Researcher: The target is a putative leucine-rich repeat domain, L domain-containing protein from Rosa.

Target sequence: MELVTVLNIFTSIDFSCNRFNGSIPEKIGELKSLHALNLSNNALTGVVPSSLCNLSQLESLDLSKNKLSGQIPPALTKLTFLAFLNLSYNQLVGRIPSGAQFSTFDAASFKGNKGLWGLH

Starting minibinder: MGLDKKIKIVLNIDEEKAQKLLAKAVKKLAKRVAKLIKKHFGIDPDEVEVGGNFIHIEIYEIKKQPDASEFIEEIVQAIIEEEEKLLKKIKKLQ

A model of the two together, with the target as the first chain:
Amino acid sequence: MELVTVLNIFTSIDFSCNRFNGSIPEKIGELKSLHALNLSNNALTGVVPSSLCNLSQLESLDLSKNKLSGQIPPALTKLTFLAFLNLSYNQLVGRIPSGAQFSTFDAASFKGNKGLWGLH
Amino acid sequence: MGLDKKIKIVLNIDEEKAQKLLAKAVKKLAKRVAKLIKKHFGIDPDEVEVGGNFIHIEIYEIKKQPDASEFIEEIVQAIIEEEEKLLKKIKKLQ
Repeated sequence: MELVTVLNIFTSIDFSCNRFNGSIPEKIGELKSLHALNLSNNALTGVVPSSLCNLSQLESLDLSKNKLSGQIPPALTKLTFLAFLNLSYNQLVGRIPSGAQFSTFDAASFKGNKGLWGLH
Repeated sequence: MGLDKKIKIVLNIDEEKAQKLLAKAVKKLAKRVAKLIKKHFGIDPDEVEVGGNFIHIEIYEIKKQPDASEFIEEIVQAIIEEEEKLLKKIKKLQ
């Protein structure tokens, strides 16, 4: 274990299925060591914070089954290690970002957002 | 770079001490998380699980919907502070 690896000790957060309301704060982007974030199946509102693009080690993101609105931040295409994405069943709108690994995510990741468009 | 190799060698020698410090940091974070749950939701958590690299919270019988924004901000701050404390302690082992 390297000293750099020790700095990665809190790499996963799972608050799913807890009926949280309110918004996802921009401060979440300060957890630079985060590999996995699951906030699915709550009553979260507001936008997907663009600060999530700062989580350069993020491998798994699940924000599905909430009331999130606005556009998917295009900067999320910068998350080069992201292997699992689920934004399904929200109120997201606009174009699904293209490029990098975003083009590999399957339509199920975006299902249930009437305002989203773009081929996957 | 020779720095990367030197750091790995020293860390291997002190690995057992680093693991003990990690376990203490995890326990401290779990206590802080439980207090934040009580502060923001007024209930003791049924299942709060904090491992070396994850936080998992299950509150089965929520009587009111908790506001995620302030709660998550305090959780994030608690994690950052405990990571910073742990890093300082690990550096002193060198």

All structures and binding effects here are computed, not measured in a laboratory.

What happens with L to F at position 86, where the binder's second helix meets target I9?

Modeller: Predicted affinity is essentially unchanged. The ring rests on I9 as leucine did, so its extra bulk seems to add nothing. The starting sequence remains the working design.

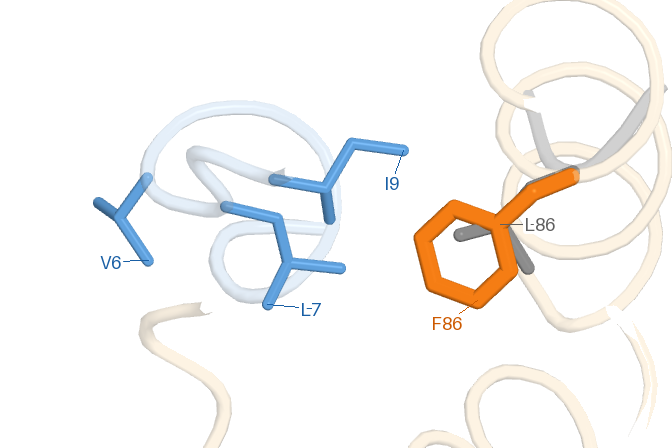
L to F at position 86 near target V6, L7 and I9, with the old side chain gray, the new one orange and target residues blue. In every panel, a dashed line is a polar contact in that particular model; the text follows the consensus of the predictions, so the two can differ.

Researcher: Q77, on the same helix, lies against target K27 and hydrogen-bonds to it. What about Q to F at position 77?

Modeller: The calculation has no real preference. The pose shifts and F77 finds no lasting partner, which suggests the bond to K27 is dispensable.

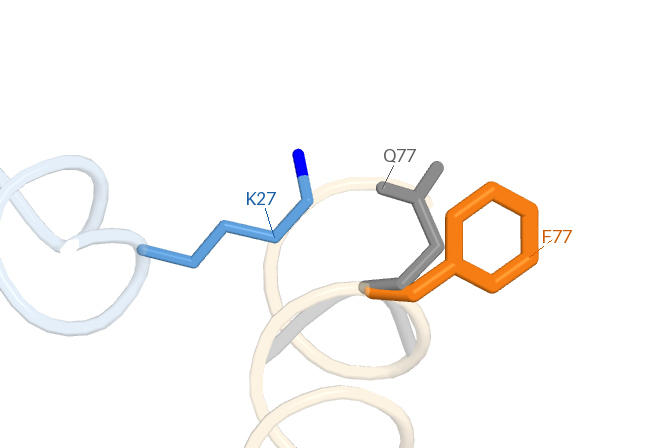
Q to F at position 77, with target K27.

Researcher: Take E to S at position 73 with I to T at position 79. The glutamate contacts target P25 and K27, the isoleucine target F10 and L31.

Modeller: This candidate comes out about level. S73 only grazes its partners, T79 keeps its own, and binder L86 gains target L7. Smaller polar residues appear tolerable here.

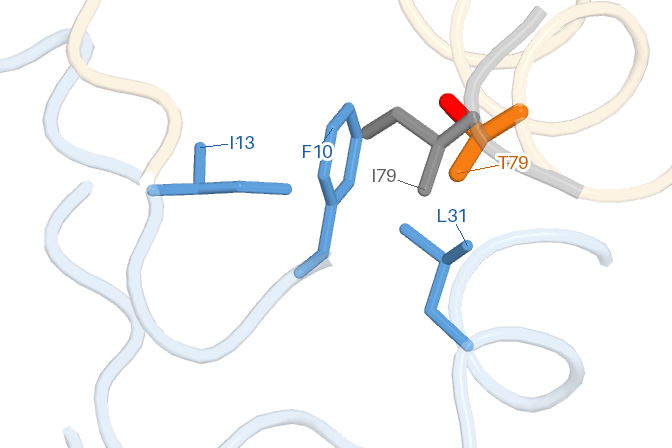
I to T at position 79, with target F10, I13 and L31.

Researcher: And L to F at position 22 with L to I at position 87? L22, in the first helix, brushes target I9, while L87 sits against target L7.

Modeller: The modelled interaction holds steady. F22 makes no persistent target contact, and I87, similarly hydrophobic, still meets L7.

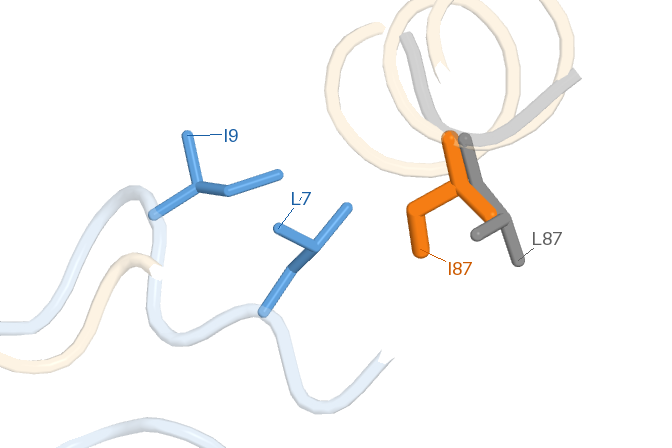
L to I at position 87, with target L7 and I9.

Researcher: What about A to V at position 25, a first-helix site with no regular target partner?

Modeller: Little changes in the prediction. Valine doesn't engage the target either, and binder L87 loses target L7 without evident cost.

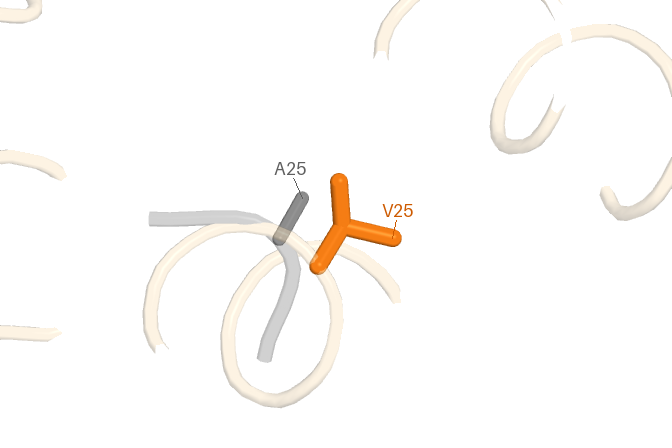
A to V at position 25, with no target residue close enough to draw.

Researcher: V76, in the second helix, nestles against target K27, I28 and L31. How does V to E at position 76 fare?

Modeller: It is strongly disfavored by the calculation, and no reliable pose emerges. Despite the nearby lysine, glutamate would probably have to bury its charge against hydrophobic I28 and L31, giving up its surrounding water. Valine stays.

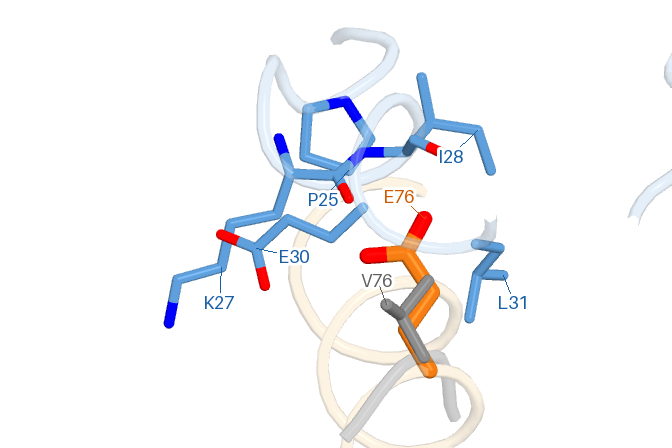
V to E at position 76, with target P25, K27, I28, E30 and L31.

Researcher: What does E to L at position 15 do? That loop residue has no consistent target contact.

Modeller: Predicted affinity stays about the same, and leucine finds no steady partner either. The working design is still the original.

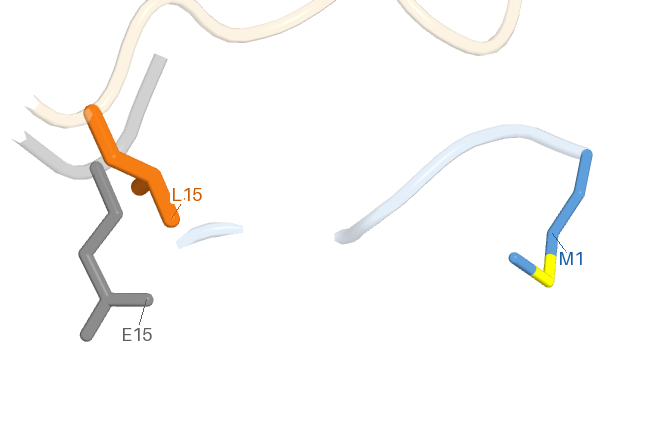
E to L at position 15, with target M1.

Researcher: Consider M to E at position 1 with L to F at position 11, in the binder's first strand. Neither old residue holds on to the target.

Modeller: The modelled interaction gets stronger, and this becomes the working design. E1 forms a salt bridge with target R19, F11 lies against target I9 and F10, and binder K5 now reaches target C17, N18 and R19. Charge pairing and hydrophobic burial may both help the strand settle, but their shares can't be separated.

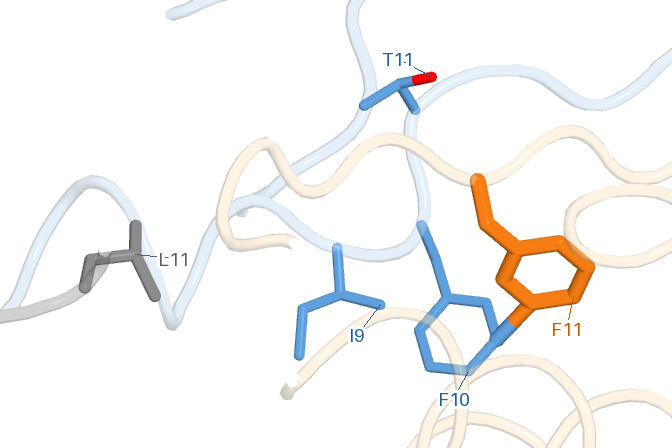
L to F at position 11, with target I9, F10 and T11 and the old binder overlaid on the new pose.

Researcher: Next is Q to T at position 65 with A to K at position 68. Loop residue Q65 touches target N21 and hydrogen-bonds to the backbone of target R19. A68 sits against target F20 and shares a backbone hydrogen bond with N21.

Modeller: The pair is computed to be unfavorable and is dropped. T65 hardly reaches N21, K68 has no stable contact, and binder P66 loses F20. Threonine may be too short, or lysine too bulky for that close approach; either could be responsible.

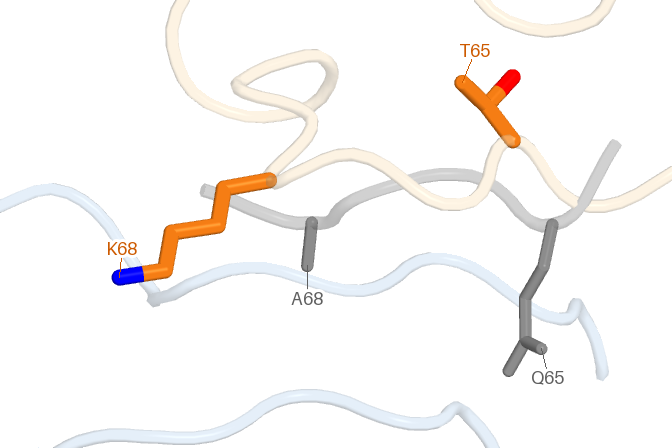
A to K at position 68 and Q to T at position 65, with the old binder overlaid on the new pose and no target residue close enough to draw.

Researcher: Strand residue V10 touches target S12 and makes backbone hydrogen bonds with target T11 and S12. What about V to S at position 10?

Modeller: The calculation treats them about equally, so valine remains. Serine keeps the backbone pairing with both residues, which presumably depends little on the side chain.

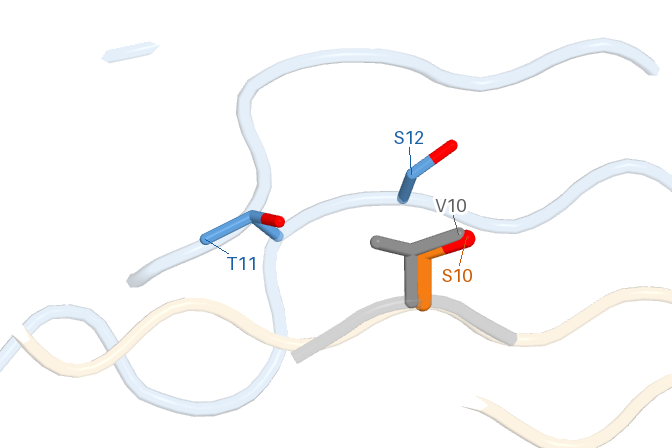
V to S at position 10, with target T11 and S12.

Researcher: And D to N at position 14, just past that strand? The aspartate has no settled target contact.

Modeller: It comes out ahead in the prediction and joins the working design. N14 hydrogen-bonds to the backbone of target V6 and N8 and rests against target N8 and F10. Binder N12 also gains backbone pairing with F10, though some other strand contacts go. Unlike aspartate, the neutral amide can donate hydrogen bonds to backbone carbonyls, which plausibly secures this end of the strand.

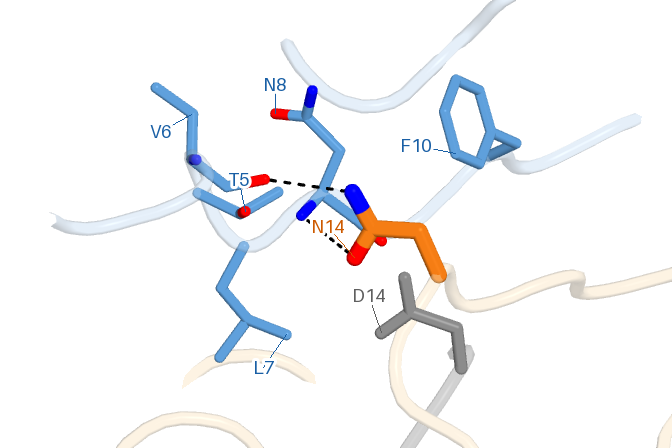
D to N at position 14, with target T5, V6, L7, N8 and F10.

Researcher: What of K to Q at position 5 with V to K at position 10? K5 contacts target N18, and V10 pairs with the backbone of target S12.

Modeller: Predicted affinity is higher, and both mutations are carried forward. Q5 keeps N18, adds target R19 and hydrogen-bonds to its backbone. K10 preserves the S12 pairing, while binder K6 loses a salt bridge to target D14. A neutral amide may suit the arginine's neighborhood better than lysine's positive charge, though neither mutation is isolated.

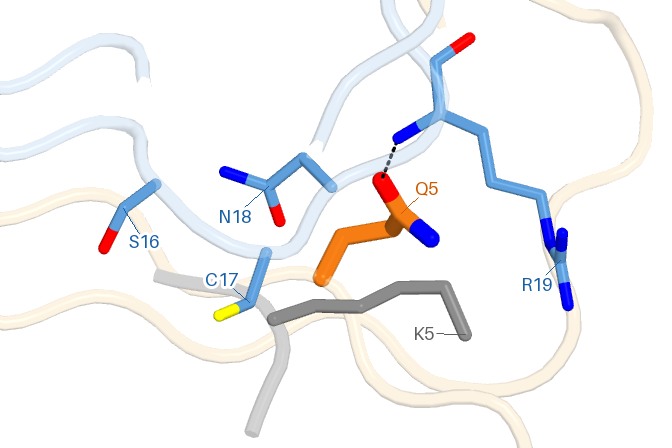
K to Q at position 5, with target S16, C17, N18 and R19.

Researcher: Now take L to D at position 3 with L to F at position 86. L3 leans on target R19, and L86 only skims target I9.

Modeller: This candidate falls far behind in the prediction and is discarded. F86 meets I9, but D3 has no lasting contact, and binder N14 loses hydrogen bonds to target V6 and N8 along with its contact to target L7. Loosening that anchor could explain the drop.

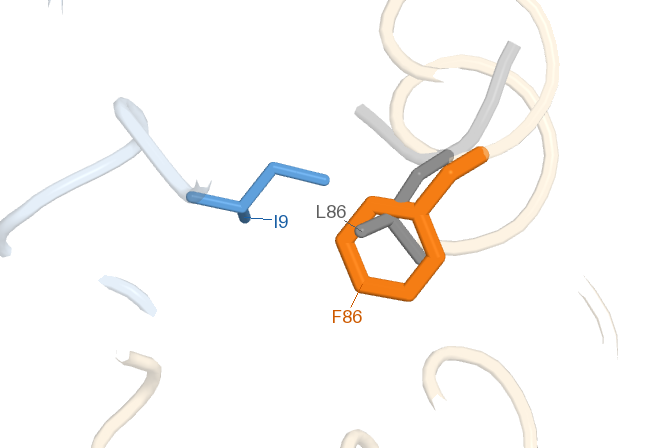
L to F at position 86, with target I9.

Researcher: E83, in the second helix, touches target I9 and hydrogen-bonds to target T11 and S33. How about E to V at position 83?

Modeller: The computed effect is neutral, so glutamate stays. Valine keeps I9 but gives up the hydrogen bonds, which perhaps gain little over bonds to water.

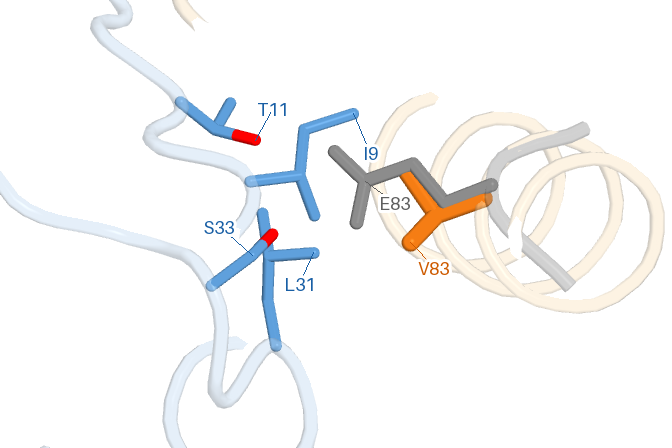
E to V at position 83, with target I9, T11, L31 and S33.

Researcher: What about L to D at position 3 alone, replacing the leucine against target R19?

Modeller: Predicted affinity hardly moves. D3 forms no steady salt bridge with R19, and the leucine's contact seems expendable. This mutation alone doesn't account for the earlier drop.

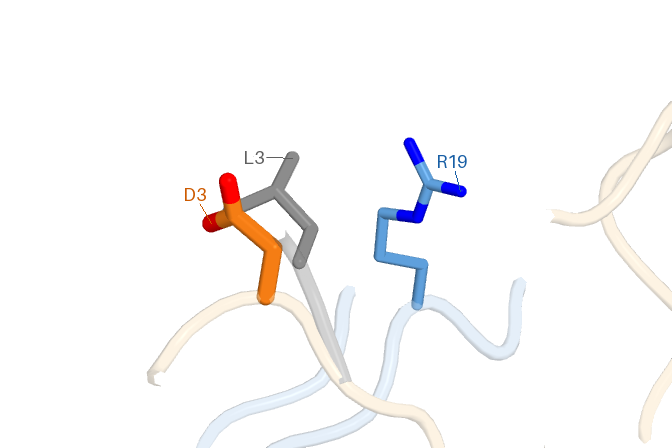
L to D at position 3, with target R19.

Researcher: And L to F at position 86 alone, where leucine now just brushes target I9?

Modeller: The modelled interaction gets weaker, though less so than with D3 included. F86 contacts I9, but binder I13, N14 and F71 lose target L7, F10 and F15, respectively. Since this mutation was neutral in the starting design, the ring may interfere only once the strand lies along the target. Leucine is retained.

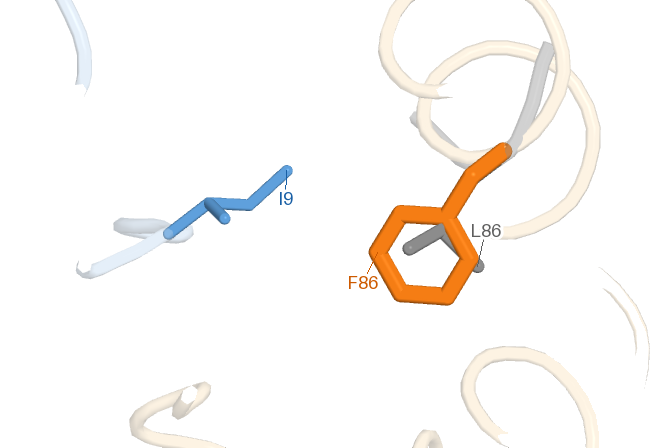
L to F at position 86, beside target I9.

Researcher: Consider N to S at position 12 with I to V at position 90. N12 lies against target F10 and pairs with its backbone, while I90 touches target L7.

Modeller: The calculation finds no clear difference, so neither is kept. S12 retains only the backbone pairing, V90 still reaches L7, and binder D4 gains a salt bridge with target R19. The shorter side chains apparently suffice.

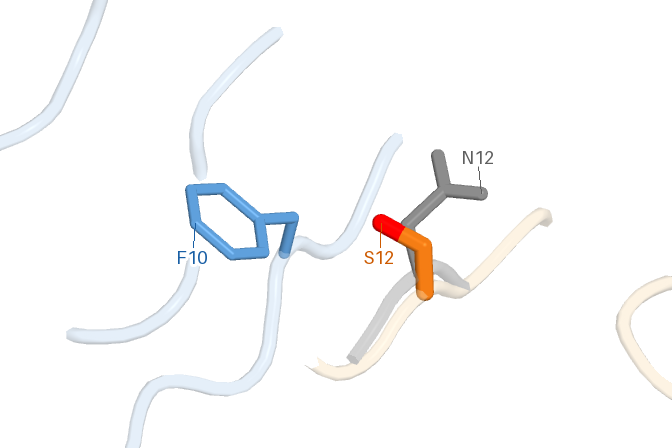
N to S at position 12, with target F10.

Researcher: F41, in the first helix, rests against target F20. What does F to M at position 41 do?

Modeller: It comes out roughly even in the prediction. Methionine also meets F20, so a flexible hydrophobic chain can seemingly replace the ring.

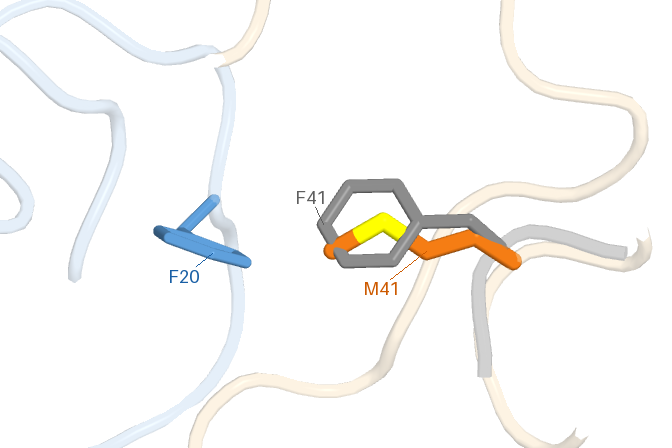
F to M at position 41, with target F20.

Researcher: Which design is best overall, and what does this target want?

Modeller: The working design, carrying E1, Q5, K10, F11 and N14, comes out far ahead of the start in the prediction, with a confidently modelled interface.

Final sequence: EGLDQKIKIKFNINEEKAQKLLAKAVKKLAKRVAKLIKKHFGIDPDEVEVGGNFIHIEIYEIKKQPDASEFIEEIVQAIIEEEEKLLKKIKKLQ

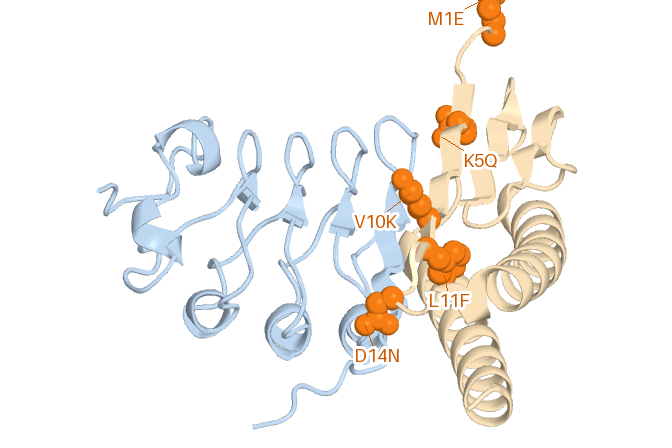
The final complex, with the target pale blue, the binder pale orange and side chains that differ from the start as orange spheres.

The predictions favor a binder strand running along the target, with backbone pairing from positions 8, 10 and 12 to target D14, S12 and F10. They favor neutral amides at its ends: N14 for the backbone of target V6 and N8, and, less certainly, Q5 for that of target R19. F11 ends up against target T11, while E1's salt bridge doesn't persist.

The modelled interface also rests on hydrophobic side chains: binder F41 and F71 at target F20, I72 at target F15, V76 at target I28 and L31, and L87 and I90 at target L7. Positions 73, 77, 79 and 83 appear more forgiving. The calculation disfavors glutamate at 76, the combination of T65 and K68, and, with the strand in place, phenylalanine at 86.